# Reading a minibinder interface edit by edit

The target was a DUF2116 family Zn-ribbon domain-containing protein from Pedobacter.

Target sequence: MNTNQYHLISDNCAFCNKPLHGRSDQRFCNDTCRNTYNRNIRKAERVPPHQNSKQIFEILKKNYEILKKNSHPGVIVDHNRHQHYAIDDFYATGINTKFITSIHIDEAGDSWNCVFDRGYYMDFEQVIVKDFPEQTDIF

Starting binder sequence: SSSDELKERVLNILLQAIKNKIGIVVFIFKNGGSLVVEFPLDEDESEEEAEEEIEDELDEFFDD

In silico complex, binder last:
Amino acid sequence: MNTNQYHLISDNCAFCNKPLHGRSDQRFCNDTCRNTYNRNIRKAERVPPHQNSKQIFEILKKNYEILKKNSHPGVIVDHNRHQHYAIDDFYATGINTKFITSIHIDEAGDSWNCVFDRGYYMDFEQVIVKDFPEQTDIF
Amino acid sequence: SSSDELKERVLNILLQAIKNKIGIVVFIFKNGGSLVVEFPLDEDESEEEAEEEIEDELDEFFDD
């Protein structure tokens, strides 16, 4: 992933006097920094995806395909059609766990990382994958 | 209001994403817009610092 625009948002602390000043750019230290970061978030939403957005969506697409496939080595499908993996087998699928579209907190308080309408729960022993059809209706 | 509900949902997801050590969350809205939120890969930032920054940013994002 190319993160060049992110240097302006994450690497370059806005209060550190970066010369880019169309708007005040200061973040991470005080109210000025906070306002600048808010502007950058709004710019990300209102601007077509950055030049890296194609790569980001390709990662999400690959993650989604991985979560939908039920034939990965080591996968066990239970009677509810949920998939179960040992941790190492899940990572061996090639999933990139840093890229998601949502999180669902279930009634037990467990968090599920969702890529579109598929999600996974991970603890120190296992990964469980299942559908979350309501995720497509949240936004 | 519906804007306040959406803001709260986005905030809760981002706060949980910090706990889950997520790098990027891509929100895809029904009308085709998207919001990309990146998190630092290092873990020096406290959860409380991140929460305050996110809340301020979402307030401006969702409030006119």

All structures and binding effects here were computed, and would need experiments to confirm them.

## The binder's strands and first helix

The V36I variant was predicted to bind tighter than the starting design, and became the baseline. Val36, on the binder's second strand, had no stable contact, whereas isoleucine grazed the target's Ser53, Ile56 and Phe57. Its extra carbon probably helped it reach this largely nonpolar patch.

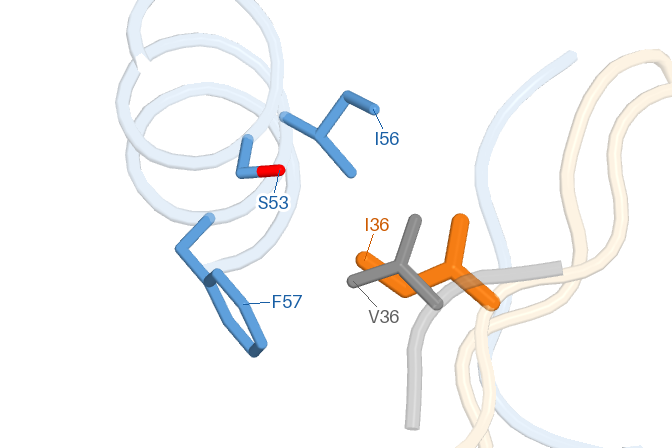
V36I, with the old side chain gray, the new one orange and target residues Ser53, Ile56 and Phe57 blue. Only one of the repeated predictions is pictured each time, with dashes for its possible hydrogen bonds; the discussion ignores those that don't recur across predictions.

Predicted binding after Q16Y and I24D was greatly reduced, with no reliable placement of the binder. Gln16 had rested against the target's Ile103, Ile105 and Ser111, and Ile24 against its Ile56 and Phe99. Burying aspartate among those last hydrophobic residues would be costly, though the tyrosine may also have contributed.

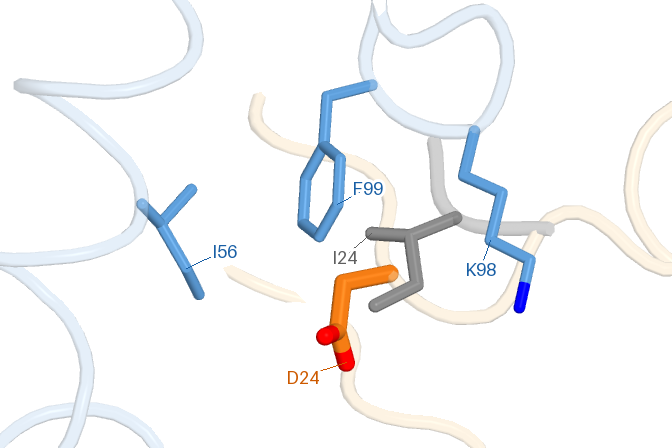
I24D beside target residues Ile56, Lys98 and Phe99.

Under Q16I and I36V, modelled binding was impaired. Ile16, on the first helix, kept the target's Ile103 and Ile105 but lost Ser111, and binder Asn20 lost its hydrogen bond to target Asn113. Val36 only brushed target Ile56, and this reversal alone might explain the decline.

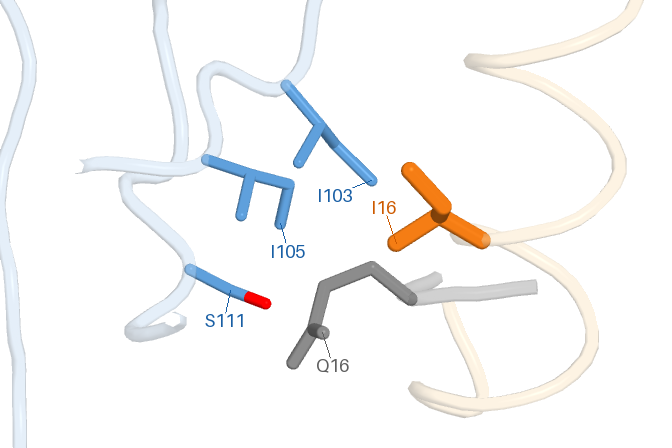
Q16I beside target residues Ile103, Ile105 and Ser111.

The S34R and E53P variant was predicted to bind far more weakly. Binder Arg34 leaned more fully on target Phe57 than serine had, but the binder shifted, and its Arg9, Gln16 and Ile28 each lost packing. Position 53 made no steady contact, yet proline there may have disrupted the second helix.

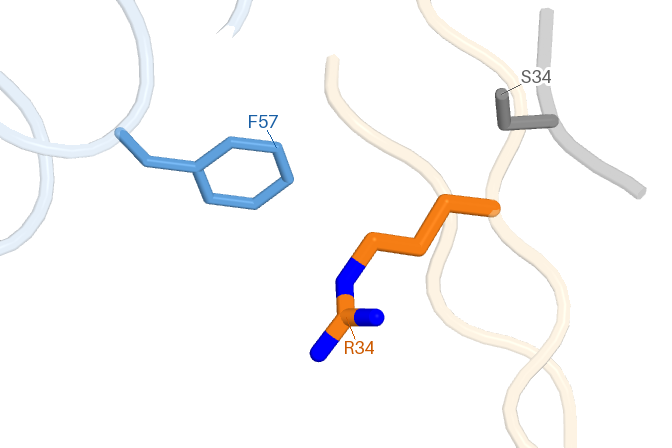
S34R near target Phe57, with the old binder overlaid on the new pose.

After G23E and V26A, computed binding improved, and both edits were kept. Glu23, in the loop before the first strand, preserved glycine's backbone hydrogen bond to target Lys98 and added packing against it. On that strand, Ala26 retained the target's Phe57 and Ile100 but lost Leu60. The binder also moved, and neither edit could be credited alone.

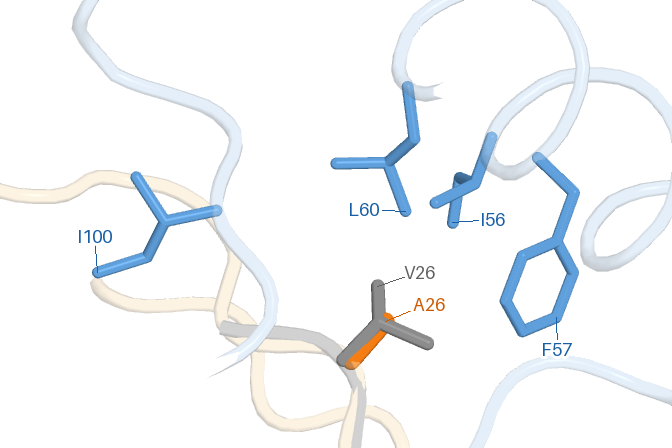
V26A near target Ile56, Phe57, Leu60 and Ile100, with the old binder overlaid on the new pose.

Under A26I, E47L and E52Q, predicted binding was severely impaired, and no dependable complex emerged. Ala26 had touched target Phe57, while both glutamates lay on the second helix without steady target contacts. The similar valine had been accommodated at 26, so the contacts left this result unexplained.

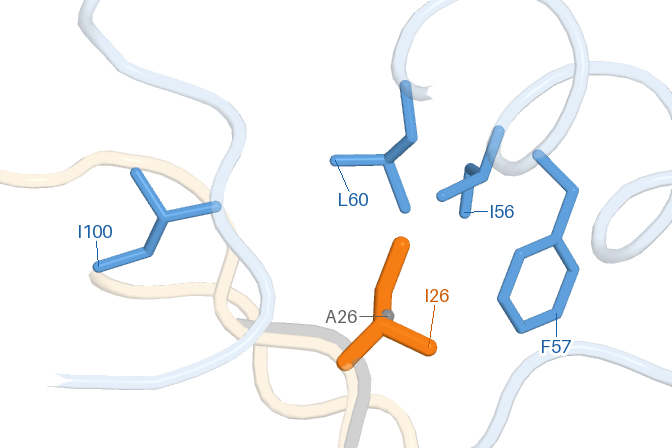
A26I overlaid on the earlier pose, near target Ile56, Phe57, Leu60 and Ile100.

The N20D, K21Y and E49D variant was expected to bind much more weakly, and its placement was uncertain. Asn20 had hydrogen-bonded to the target's Ser111 and Asn113, Lys21 had a backbone hydrogen bond with target Lys98, and Glu49 had no stable partner. Aspartate lacks asparagine's side-chain hydrogen-bond donor, one possible cause.

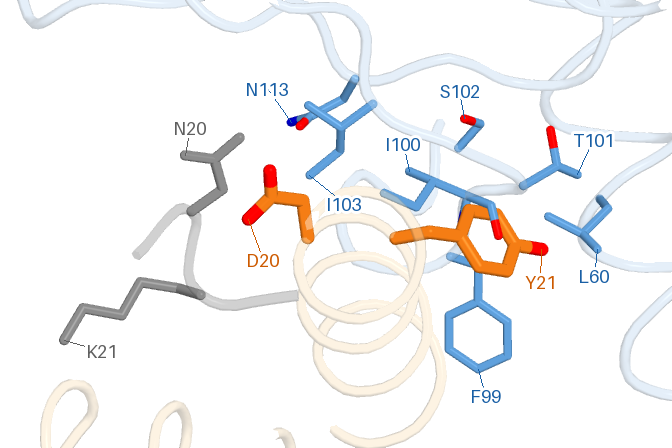
N20D and K21Y overlaid on the earlier pose, near target residues including Ile100, Ile103 and Asn113.

Modelled binding after L11K, I24V and S34G improved, and all three entered the baseline. Val24 kept isoleucine's packing against the target's Ile56 and Phe99 and its backbone bonds to Lys98 and Ile100. Gly34 gave up a faint touch on target Phe57, and position 11 stayed off the interface. The pose changed, but these contacts did not explain the gain.

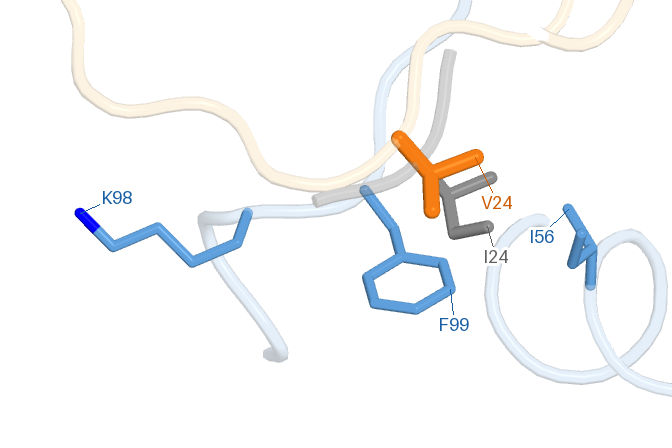
I24V beside target residues Ile56, Lys98 and Phe99.

Under A17M and A26K, computed binding was badly impaired, leaving no trustworthy pose. Ala17 had skimmed target Ile103, and Ala26 had sat against target Phe57. Lysine may have brought an unpaired charge into a hydrophobic site, or methionine may have crowded the first helix.

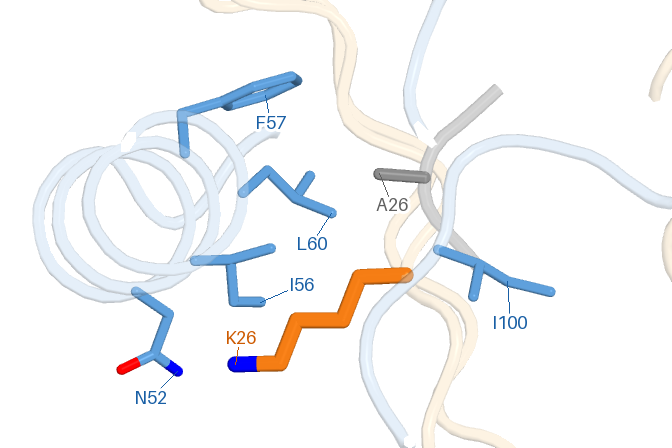
A26K overlaid on the earlier pose, near target Asn52, Ile56, Phe57, Leu60 and Ile100.

The V10I variant and the baseline were predicted to bind about equally, so valine stayed. The binder shifted, and isoleucine on the first helix just reached target Phe139, where valine had no lasting contact. So light a touch apparently added little.

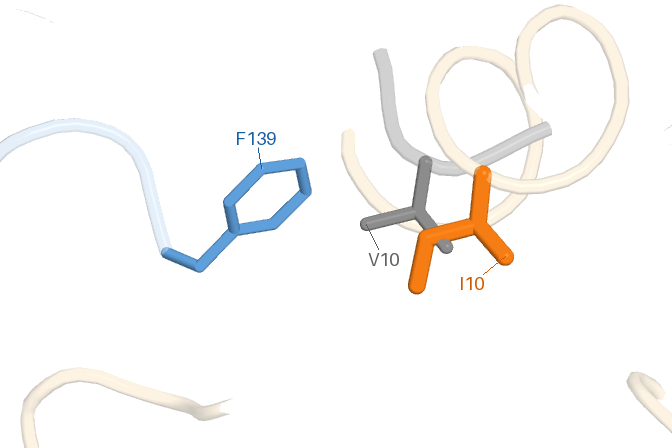
V10I beside target residue Phe139.

Predicted binding after A26Y and D64Q improved, and both were carried forward. Tyr26 packed against target Leu60 instead of Phe57, keeping the backbone bond to Ile100. As the binder resettled, its Arg9 and Ile13 reached target Phe139 and its Glu23 formed a salt bridge with target Lys98, although its Ile22, Ile28 and Ile36 lost some packing. Position 64 remained off the interface, making tyrosine the likelier cause, though it was not tested alone.

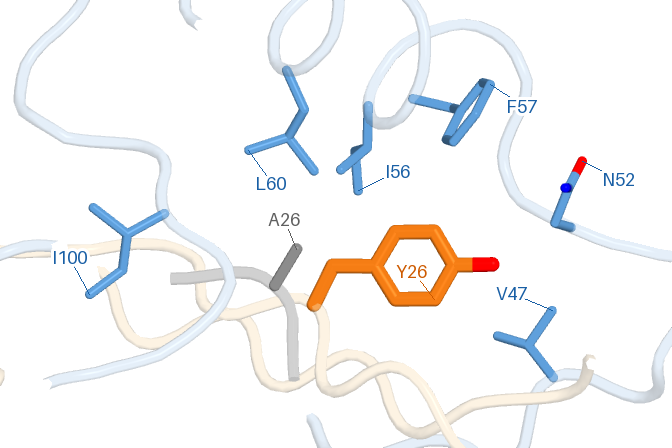
A26Y among target residues including Ile56, Phe57, Leu60 and Ile100.

## The acidic loop and the strand contacts

Under D42P, modelled binding was impaired. Asp42, in the loop after the second strand, had formed a salt bridge with target Arg34 and a hydrogen bond with target Asn38. Proline kept only packing against Asn38, and binder Phe61 lost target Glu45. The missing carboxylate probably mattered, though proline also restricts a loop's shape.

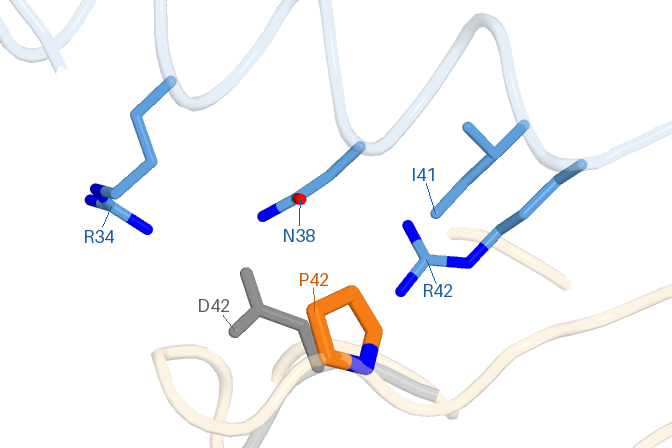
D42P beside target residues Arg34, Asn38, Ile41 and Arg42.

The Y26V and E45V variant was predicted to bind more weakly. Val26 held the target's Leu60 and picked up Phe57, but the binder shifted and lost packing at the target's Asp137 and Phe139. Replacing binder Glu45 also removed a salt bridge to target Arg42, so either edit could have been responsible.

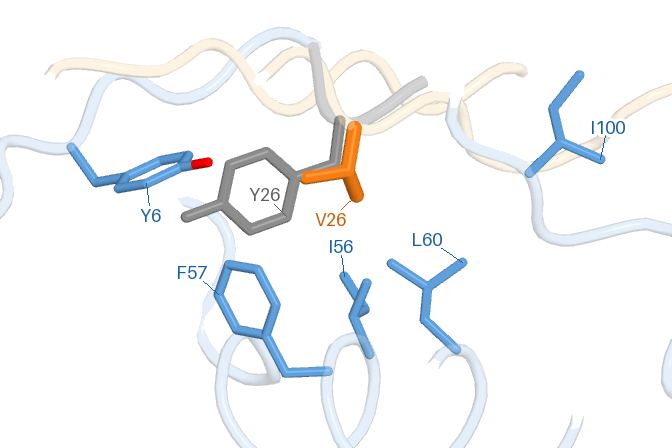
Y26V near target Ile56, Phe57, Leu60 and Ile100, with the old binder overlaid on the new pose.

After V10T, G34S and I36V, computed binding was reduced. In this baseline, Gly34 and Ile36 made backbone hydrogen bonds to the target's Val47 and Glu45, respectively. Both bonds disappeared, along with binder Leu35's packing, suggesting that the second strand had loosened from the target. Thr10 also lost a light touch on target Phe139.

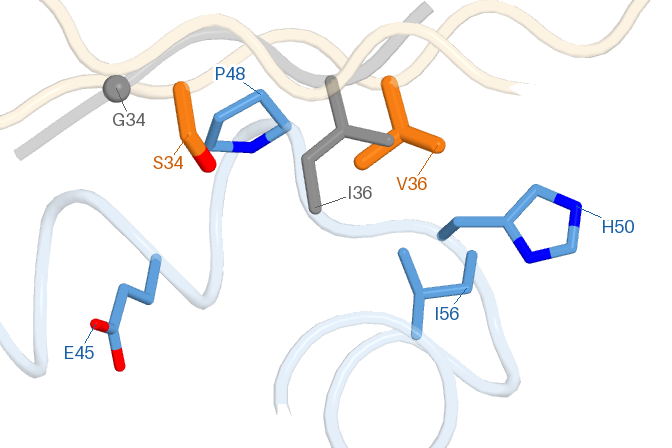
I36V and G34S near target Glu45, Pro48, His50 and Ile56, with the old binder overlaid on the new pose.

Under V24I, Y26P and G33L, predicted binding was severely impaired, and the binder could not be placed reliably. Proline lacks an amide hydrogen and suits strands poorly, so it may have broken position 26's backbone pairing with target Ile100. Leucine added bulk where Gly33 had skimmed the target's Val47, Pro48 and Pro49, whereas Ile24 had been tolerated earlier.

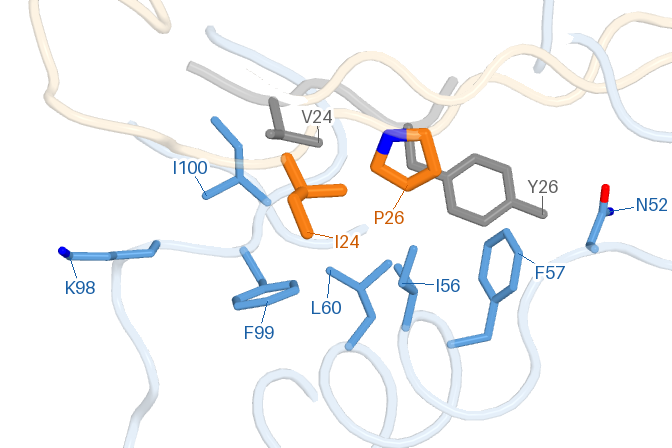
Y26P and V24I among target residues including Ile56, Leu60, Phe99 and Ile100.

The I28L, I36V and P40V variant was expected to bind more weakly. Leu28 kept target Phe116 but lost Thr101, while Val36 exchanged target Ile56 for His50. Val40 retained target Ile41 but lost proline's packing and backbone bond with Arg42. Binder Glu23 also lost its salt bridge, so several losses may have added up.

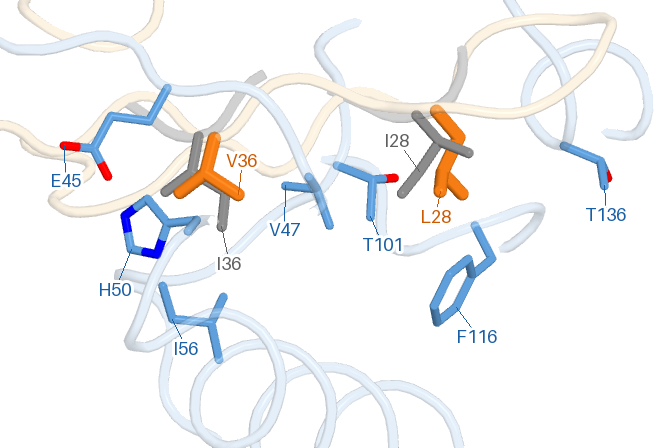
I36V and I28L among target residues including Val47, His50, Ile56, Thr101 and Phe116.

Modelled binding after E23L and I36L was reduced. Leu23 kept the backbone bond and packing with target Lys98 but could not form the salt bridge. Leu36 still met target Ile56 but no longer Val47. Charge at one position and side-chain branching at the other may both have mattered.

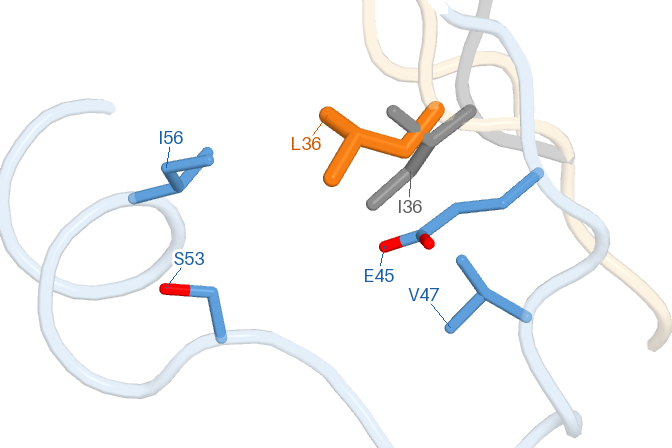
I36L beside target residues Glu45, Val47, Ser53 and Ile56.

Under V24F and D44Y, computed binding was greatly impaired. Phe24 kept its backbone bonds and target Phe99 but lost Ile56, and Tyr44 lost aspartate's slight contact with target Arg34. The binder moved, breaking its Gly34 bond to target Val47. An aromatic ring may have been too large for position 24.

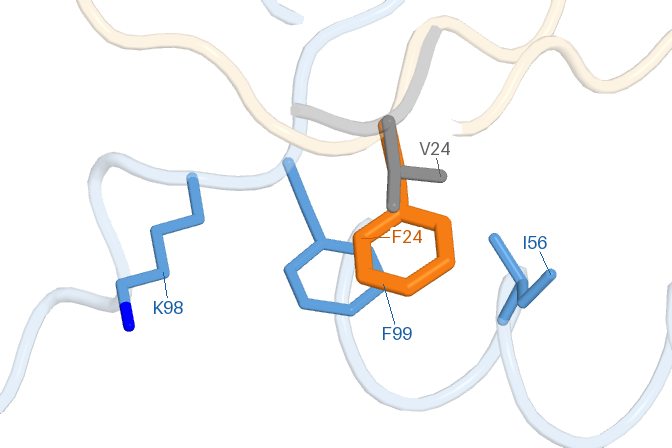
V24F beside target residues Ile56, Lys98 and Phe99.

The Y26V and F27S variant was predicted to bind far more weakly, with no convincing arrangement of the complex. Tyr26 had lain against target Leu60, and Phe27 against target Phe139. Since earlier Val26 designs had docked, losing the ring at 27 was the stronger suspect, though it was not isolated.

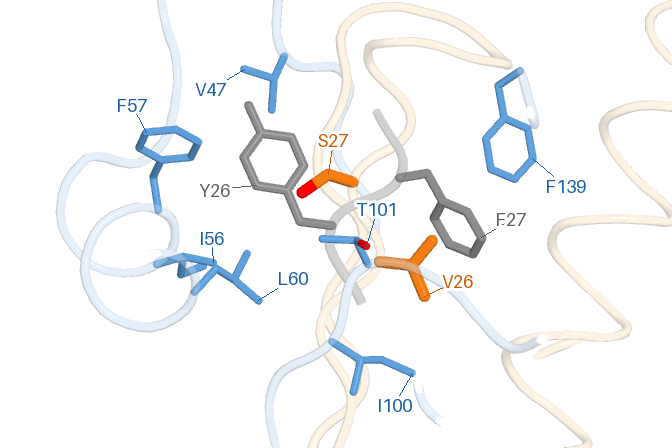
Y26V and F27S overlaid on the earlier pose, near target residues including Leu60, Ile100 and Phe139.

## The whole interface

The best design was the baseline established by A26Y and D64Q, and it was predicted to bind far better than the start. Relative to the starting sequence, it carried L11K, G23E, I24V, V26Y, S34G, V36I and D64Q.

Final binder sequence: SSSDELKERVKNILLQAIKNKIEVVYFIFKNGGGLIVEFPLDEDESEEEAEEEIEDELDEFFDQ

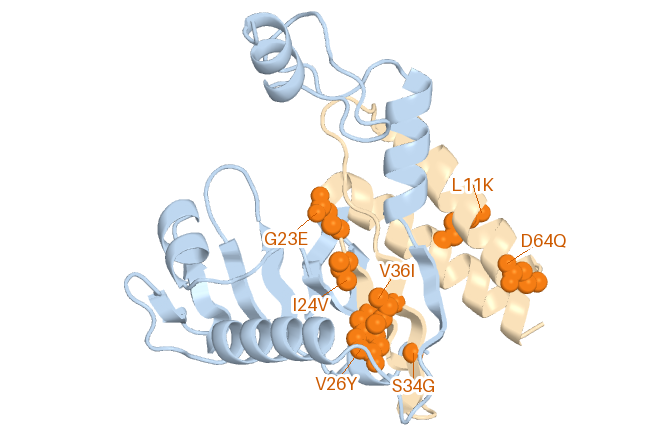
The final complex, with the target pale blue, the binder pale orange and side chains that differ from the start as orange spheres.

The predictions favored a binder that paired backbones with two stretches of the target: binder positions 23, 24 and 26 with the target's Lys98 and Ile100, and positions 34, 36 and 38 with its Val47, Glu45 and Lys43. Along these strands, the preferred combination was a compact aliphatic residue at 24, tyrosine at 26, isoleucine at 28 and 36, and glycine at 34. Of these, only Ile36 showed its benefit in isolation. The binder's Leu6, Ile13, Phe27 and Phe29 supplied hydrophobic packing around target Phe139.

Around this core, the predictions favored matched polar groups: Gln16 and Asn20 near target Ser111, and acidic residues at binder positions 23, 42 and 45 facing the target's Lys98, Arg34 and Arg42. Mostly on the evidence of combined edits, they argued against removing those acids, putting charge at 24 or 26, placing a ring at 24, stripping the ring from 27, or introducing proline into the first strand or second helix.